Shaping a nanobody against a Streptomyces MORN repeat variant

The nanobody covers a broad face of β-strands and adjoining loops on its target, a MORN repeat variant from Streptomyces. Acidic side chains dot this surface, among hydrophobic patches and a few arginines. All structures and outcomes here are computed predictions, plausible but untested by experiment.

Target: MASVPRIDIDDPDVDMDGAQRLLYRGRLFTGEVAEYQSGHLISLDEYTDGVPNGLSREWYQDGSPRSEGVARHGQSVGEWKEWYPNGVLRSRQFFDSTPASLRDEDTWDEDGVPLTTWRRDGGGAPL

Starting nanobody: QVQLQESGGGLVQPGGSLRLSCAASGFRLKLFAMSWVRQAPGEGREWVSGIDSGGINKDYADSVKGRFTIARDNVKNTLYLLMDSLKSDDTAVYYCAKNRIFNRDLRVVSRHSWGQGTQVTVSS

Folding the sequences together gives this model.
Amino acid sequence: MASVPRIDIDDPDVDMDGAQRLLYRGRLFTGEVAEYQSGHLISLDEYTDGVPNGLSREWYQDGSPRSEGVARHGQSVGEWKEWYPNGVLRSRQFFDSTPASLRDEDTWDEDGVPLTTWRRDGGGAPL
Amino acid sequence: QVQLQESGGGLVQPGGSLRLSCAASGFRLKLFAMSWVRQAPGEGREWVSGIDSGGINKDYADSVKGRFTIARDNVKNTLYLLMDSLKSDDTAVYYCAKNRIFNRDLRVVSRHSWGQGTQVTVSS
Repeated sequence: MASVPRIDIDDPDVDMDGAQRLLYRGRLFTGEVAEYQSGHLISLDEYTDGVPNGLSREWYQDGSPRSEGVARHGQSVGEWKEWYPNGVLRSRQFFDSTPASLRDEDTWDEDGVPLTTWRRDGGGAPL
Repeated sequence: QVQLQESGGGLVQPGGSLRLSCAASGFRLKLFAMSWVRQAPGEGREWVSGIDSGGINKDYADSVKGRFTIARDNVKNTLYLLMDSLKSDDTAVYYCAKNRIFNRDLRVVSRHSWGQGTQVTVSS
């Protein structure tokens, strides 16, 4: 099955250029950038030409989901979710795409009881 | 092993100033956007400020804008928060945190790499 390249963020060949773009062995990187903690994959982010672009995910060390969302041109877009270790939804955020900015946020406690709701004035139809 | 250690907190009167530091070890700070997050007793976590990997783009919560300044020194692997005109509402434990997305989305903080925190107390 075809796969995209994946690199470890801690690889010494990973660096940053003067435009804040990720390099691997001196070249702008396209593929997946992984972070490990104690041998467990804890984050994975898609990059295009050294910039976060695509799926962005985190996990707890036991492999359960911690967060997910999509980046475009280095910015969050659309729906972003976070979960507690017990699997209960912790937060849901929605980001506009132009300019990328937080539009909505809802949060809950560990029992799923709503905590906060935030809405930006002027939230309109999707752009 | 990734570690973040905050320092520089303390007791200060309203209108006072503090400088917080966050020493990073086990990873290269220059590859990441970084944030300060605070938590008052019995409350949820509040994002305070973020700074991109190069120190060019900075962002602040409305509650601290104009009073706090985020900074970084990538050679020393250290993040800073300069706090001026402190108010009682600023009383909290302050944590530095590694952001996952390094460019313009400074509010998306990785939750697995936080420090132990440093207490800031502003007594009126």

Each trial changes the running best nanobody, which at first is the starting design.

1. What does F32Y/R111G do? Binder Phe32 in CDR1 rests on target Ile9, while binder Arg111 in CDR3 pairs with target Glu82 but lies near the like charge of target Arg90. The pair is predicted to boost binding and is carried forward. Tyr32 makes only light contact, and the Gly111 backbone keeps a hydrogen bond to target Arg66 and adds one to Glu58. Relief of repulsion may help, though neither change is tested alone.

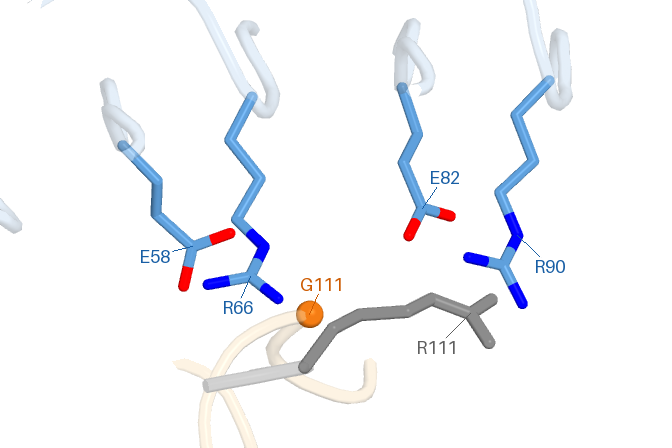
R111G near target Glu58, Arg66, Glu82 and Arg90, with the old side chain gray, the new residue orange and target residues blue. Only one of the repeated predictions is pictured each time, with dashes for its possible hydrogen bonds; the description keeps to bonds found in a majority of the models.

2. How does N103S/H112L fare in CDR3? Binder Asn103 hydrogen-bonds to the backbone of target Gln20, and binder His112 sits against target Ile42, Glu58 and Arg66. The variant scores below the running best. Neither new residue holds a steady contact, and the nanobody shifts. Leucine cannot replace histidine's side-chain hydrogen bonds, which may contribute.

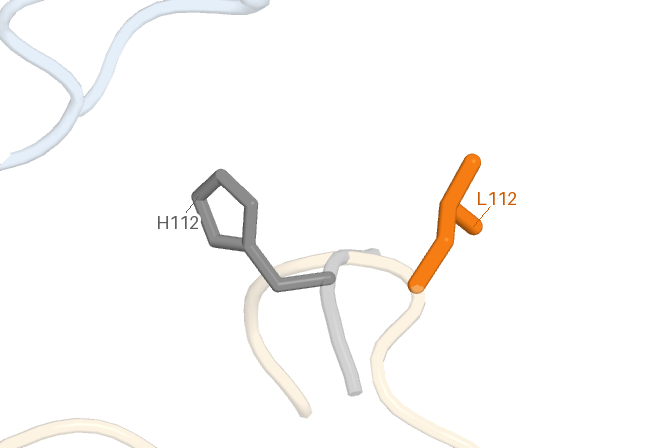
H112L, with the old binder laid onto the new pose.

3. What follows from R28Q/I101L? Binder Arg28 in CDR1 hydrogen-bonds to the target backbone at Ile9, Asp11 and Val14, and binder Ile101 in CDR3 lies against target Tyr47. Predicted affinity decreases. Both replacements merely brush the target. Glutamine, shorter and neutral, probably cannot bridge backbone carbonyls as arginine does.

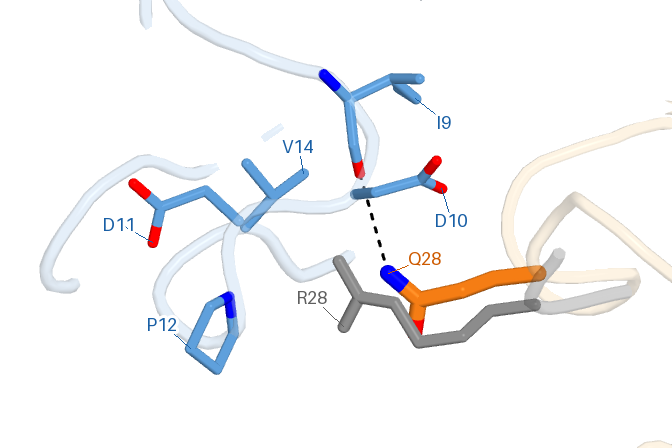
R28Q beside target Ile9, Asp10, Asp11 and Val14.

4. What does added bulk do in L31W/G54I? Binder Leu31 in CDR1 nestles against target Ile9, Val14, Asp15 and Met16, and the backbone of binder Gly54 in CDR2 bonds to target Gln20. This design is less likely to bind, by the model. Trp31 also reaches target Leu22 and Ile54 leans on target Gln20, but binder Arg28 loses its bonds to target Asp11 and Val14. The extra packing may come at that neighbor's expense.

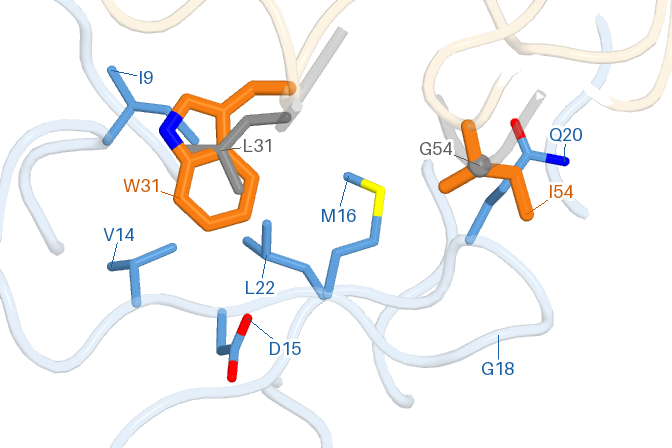
L31W and G54I among target Ile9, Val14, Met16, Gln20 and Leu22.

5. Where does R28W/F102V lead? Binder Arg28 holds the target backbone, while binder Phe102 in CDR3 touches target Pro52, Ala71 and Trp80. The changes are predicted to diminish binding. Trp28 finds no lasting partner, and Val102 lies against target Gly74 and Gln75 instead. Lost hydrogen bonds and lost aromatic packing could both matter.

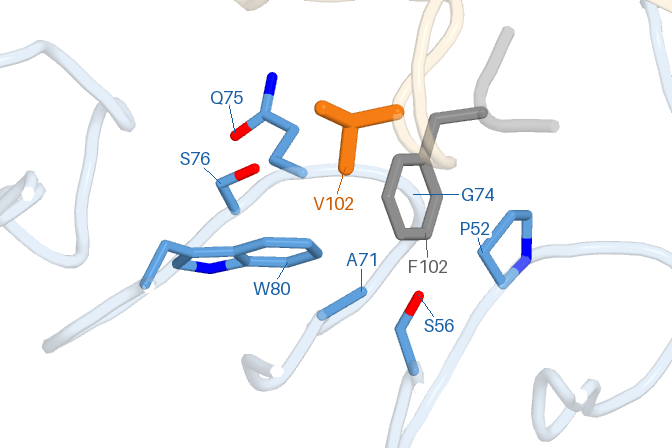
F102V with target Pro52, Ala71, Gly74, Gln75 and Trp80.

6. What about Y32K/D52Y? Binder Tyr32 grazes target Ile9 and Glu35, and binder Asp52 in CDR2 hydrogen-bonds to target Gln20. Predicted affinity decreases sharply. The model cannot place the nanobody with confidence, so there are no reliable contacts to explain the drop.

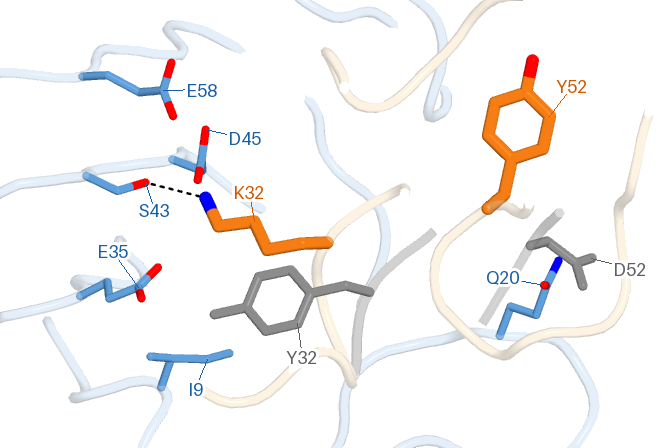
Y32K and D52Y with target Ile9, Gln20, Glu35 and Asp45.

7. How does N103S/G111P compare? Binder Asn103 contacts target Gln20, and the backbone of binder Gly111 bonds to target Glu58 and Arg66. It scores below the running best. Ser103 has no stable contact, Pro111 keeps only the bond to target Arg66, and binder Asp105 lets go of target Ser76. Proline is rigid and lacks a backbone NH, so it may fit this stretch poorly.

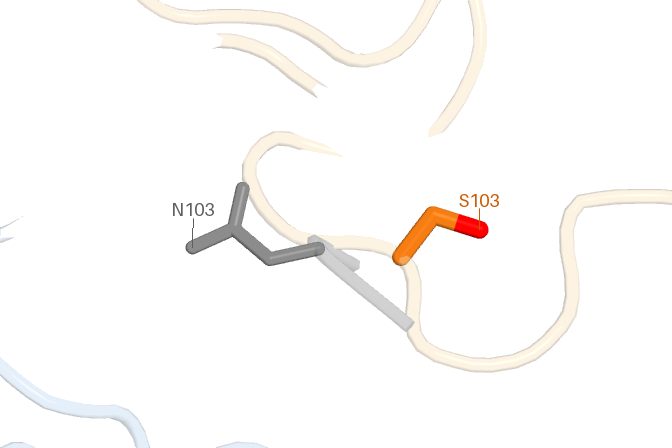
N103S, with the old binder laid onto the new pose.

8. What happens with R104Q/G111D? Binder Arg104 in CDR3 skims target His73 and Gly74, while binder Gly111 bonds through its backbone. By the model, the variant is less likely to bind. Gln104 remains peripheral, and Asp111 forms a salt bridge with target Arg90 but sits close to target Glu82. With opposite target charges side by side, either charge at binder position 111 seems to meet some repulsion.

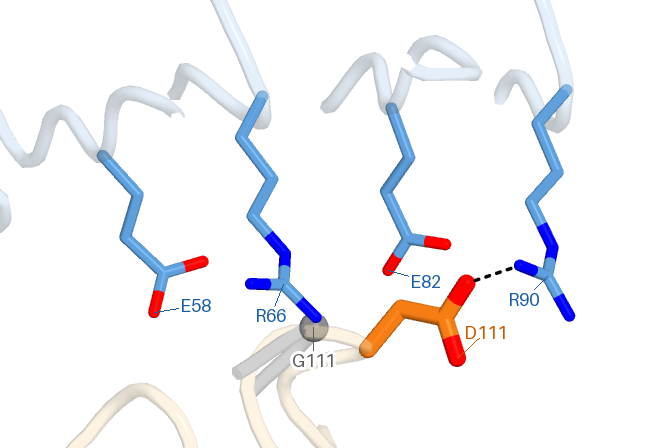
G111D near target Glu58, Arg66, Glu82 and Arg90.

9. What is the effect of R100H/H112K? Binder Arg100 in CDR3 forms salt bridges with target Asp45 and Glu58, and binder His112 bonds to target Ile42 and Arg66. The pair is predicted to diminish binding. His100 hydrogen-bonds to target Glu58 but makes neither salt bridge, and Lys112 hardly reaches target Arg66. A short, mostly neutral histidine probably suits this acidic patch less well.

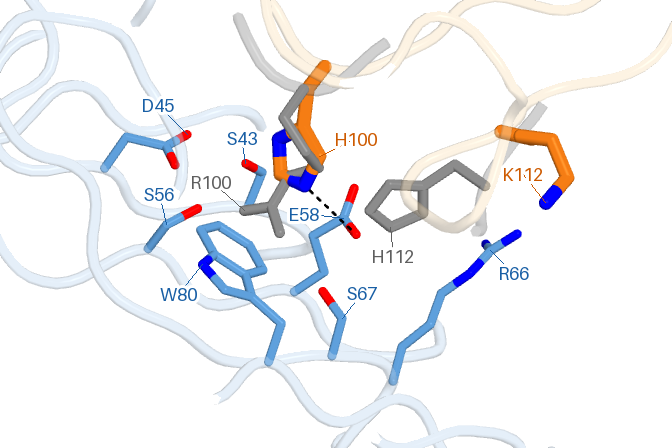
R100H and H112K with target Asp45, Ser56, Glu58 and Arg66.

10. How do the arginines of L31R/H112R fare? Binder Leu31 covers the patch around target Ile9 and Met16, and binder His112 adjoins target Arg66. The design scores far below the running best. No dependable binding pose emerges. Charge on a hydrophobic patch and repulsion from target Arg66 are possible causes, but remain guesses.

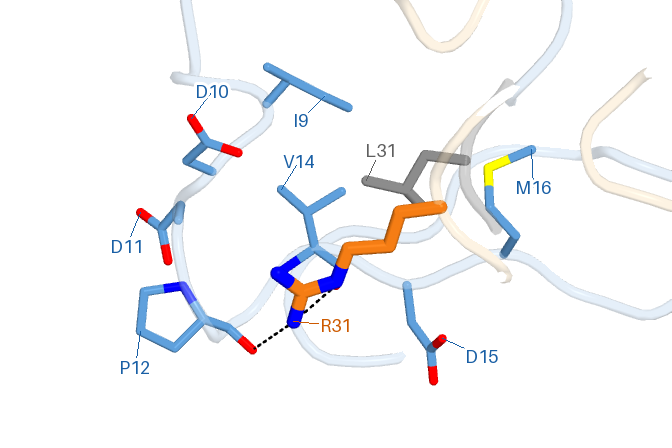
L31R with target Ile9, Val14, Asp15 and Met16.

11. What does R28Y/K30R do in CDR1? Binder Arg28 grips the target backbone, and binder Lys30 pairs with target Asp15. Binding becomes much less likely, by the model. Arg30 preserves the salt bridge, whereas Tyr28 makes no steady contact, so the loss of Arg28 is the likelier cause.

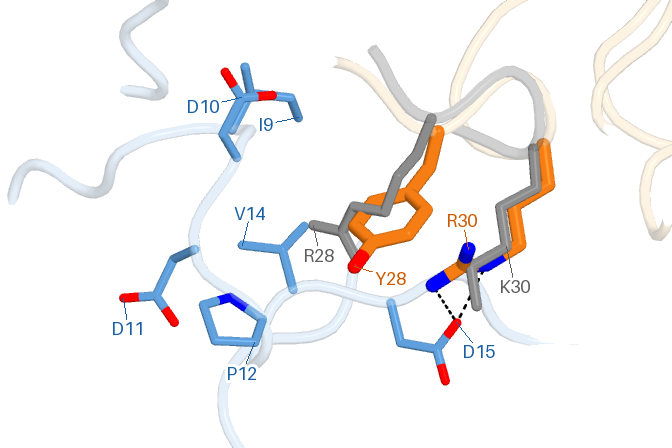
R28Y and K30R beside target Ile9, Asp11, Val14 and Asp15.

12. What comes of G54N/I101P? Binder Gly54 and Ile101 make backbone hydrogen bonds to target Gln20 and Tyr47, respectively. Predicted affinity increases, and this becomes the running best. Asn54 bonds to and rests on target Gln20, while Pro101 keeps its bond to target Tyr47 and meets Ile9. Binder Phe102 gains packing against target Ile9 and Arg21, as does binder Ser53 against target Met16. Proline may set CDR3 in a useful shape, though the credit cannot be divided.

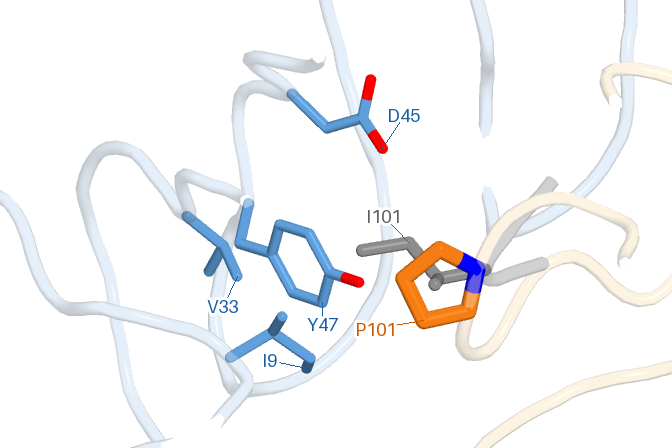
I101P with target Ile9, Val33, Asp45 and Tyr47.

13. How does R100S/H112Y turn out? Binder Arg100 bridges target Asp45 and Glu58 and lies on Trp80, while binder His112 touches target Ile42 and Glu58. These changes are predicted to diminish binding greatly. Ser100 only grazes target Glu58, Tyr112 rests on target Arg66, and the pose moves. Serine probably lacks the reach and charge to anchor the loop.

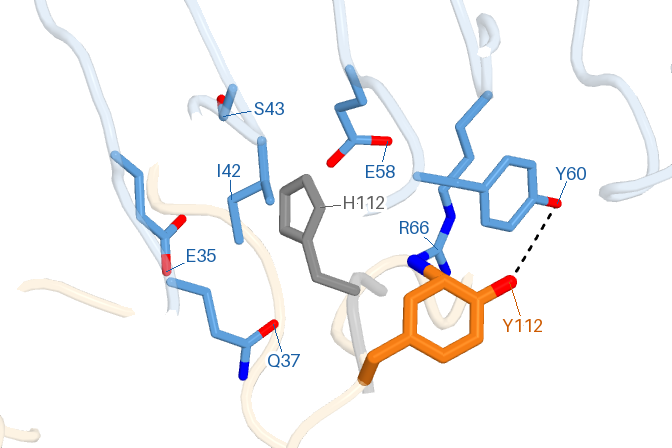
H112Y near target Ile42, Glu58, Tyr60 and Arg66.

14. What do the glutamines of R100Q/R104Q bring? Binder Arg100 occupies the acidic patch, and binder Arg104 now bonds to the target backbone at Ala19 and Gly74. The result scores below the running best. Gln100 hydrogen-bonds to target Asp45 and Ser56, and Gln104 moves against target Gln20. Neutral polar groups seem an incomplete substitute for one or both arginines.

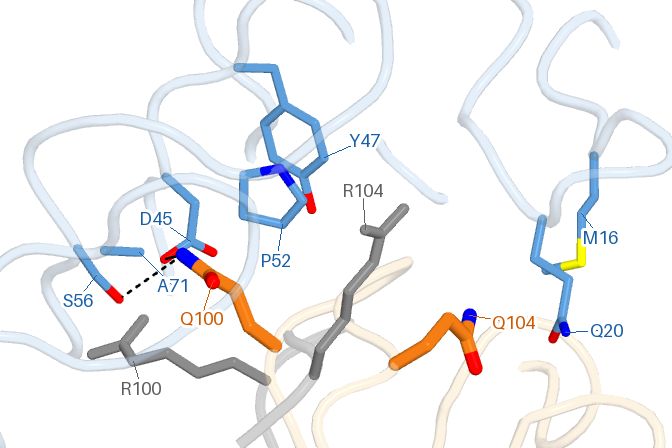
R100Q and R104Q with target Gln20, Asp45, Pro52 and Ser56.

15. Does resizing hydrophobic residues with L31V/V108L matter? Binder Leu31 touches target Ile9 and Met16, and binder Val108 in CDR3 touches target Trp80 and Phe95. Predicted affinity decreases. Val31 keeps the same partners, but Leu108 loses its hold and the nanobody repositions. The aromatic patch may accommodate compact valine better than leucine.

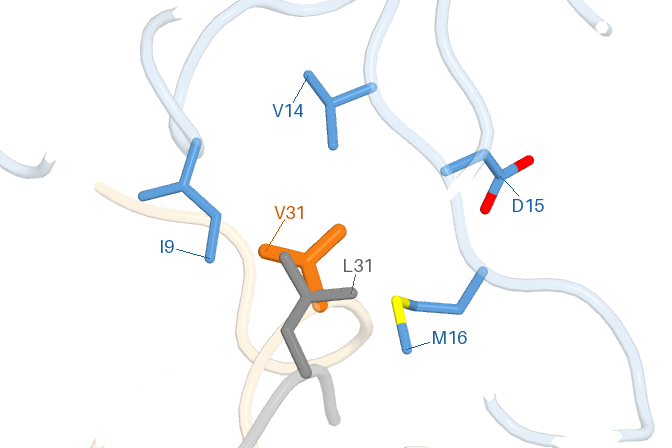
L31V beside target Ile9, Val14, Asp15 and Met16.

16. And Y32L/V108E? Binder Tyr32 lightly touches target Ile9, Asp10 and Glu35, while binder Val108 sits on the aromatic patch. The model finds this variant far less likely to bind. Leu32 has no steady partner, and Glu108 trades the aromatic contacts for a hydrogen bond to target Ser76. A carboxylate is probably a poor match for that nonpolar surface.

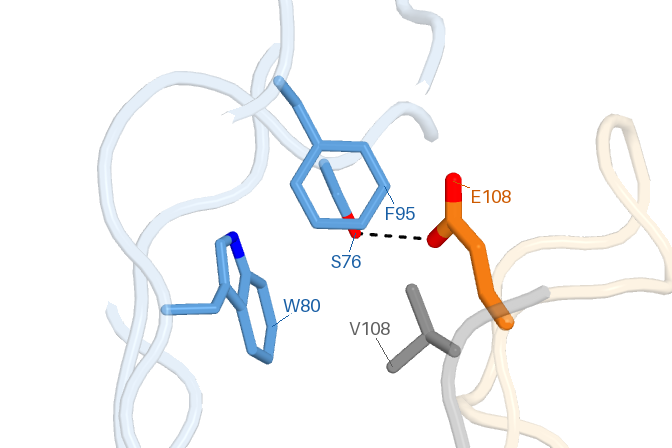
V108E with target Ser76, Trp80 and Phe95.

17. What does P101I/D105E do in CDR3? Binder Pro101 contacts target Ile9 and Tyr47, and binder Asp105 rests on target Phe95. The pair is predicted to diminish binding. Glu105 keeps that contact, but Ile101 moves to target Pro52 and Trp80, and binder Phe102 leaves target Met16 and Arg21. This fits the idea that proline positions its aromatic neighbor.

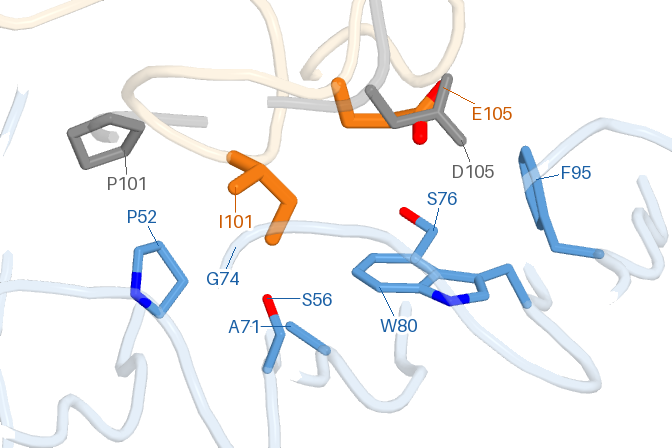
P101I and D105E near target Pro52, Trp80 and Phe95, with the old binder laid onto the new pose.

18. How does K30R/N103S fare? Binder Lys30 pairs with target Asp15, and binder Asn103 now only brushes target Pro52, Gly74 and Ser76. The design scores above the running best and replaces it. Arg30 keeps the salt bridge, Ser103 stays in light contact, and binder Arg100 loses its bridge to target Asp45, so the contacts do not explain the gain. Both changes appear in earlier losing trials, but with other partners and while Asn103 still bonds to target Gln20.

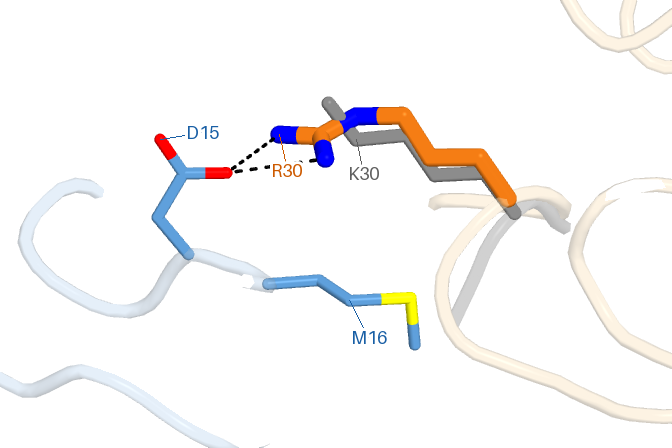
K30R beside target Asp15 and Met16.

The overall best carries K30R/F32Y/G54N/I101P/N103S/R111G. It scores far above the starting design, and its interface is predicted with confidence.

Final nanobody: QVQLQESGGGLVQPGGSLRLSCAASGFRLRLYAMSWVRQAPGEGREWVSGIDSNGINKDYADSVKGRFTIARDNVKNTLYLLMDSLKSDDTAVYYCAKNRPFSRDLRVVSGHSWGQGTQVTVSS

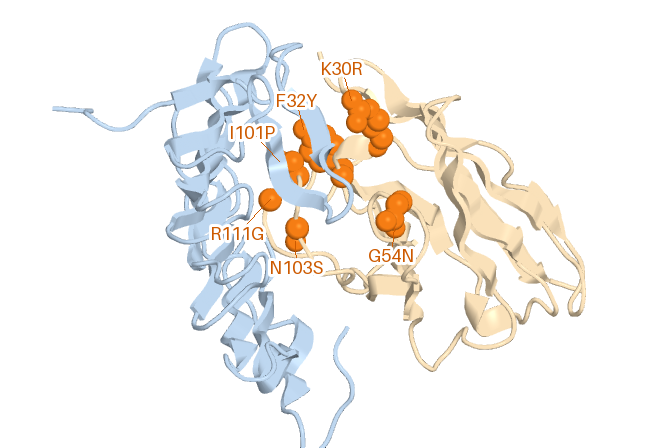
The final complex, with the target pale blue, the binder pale orange and side chains that differ from the start as orange spheres.

The predictions favor a binder that meets this acidic face with well-placed positive charges. In CDR1, that means Arg28 on the target backbone and a basic residue at 30 facing target Asp15, alongside leucine at 31 on target Met16. In CDR2, small polar residues at 52 to 54 gather around target Gln20.

In CDR3, they favor Pro101 followed by Phe102, whose ring lies in a largely hydrophobic site that includes target Ile9, Met16, Leu22 and Tyr47. Binder Lys98 and Arg107 pair with target Glu35 and Glu105, and binder Arg104 bonds to the target backbone. Arginine is preferred at 100, although it ends up on target Ser76 and Trp80, so salt bridges may be only part of its value.

Designs that replace binder Arg28, Leu31, Arg100, Val108 or His112 all score lower, though always with a second change, and the last two are not among the final design's main contacts. The predictions also argue against charge at binder position 111, where glycine serves well, and against extra bulk or charge at 31 and 108.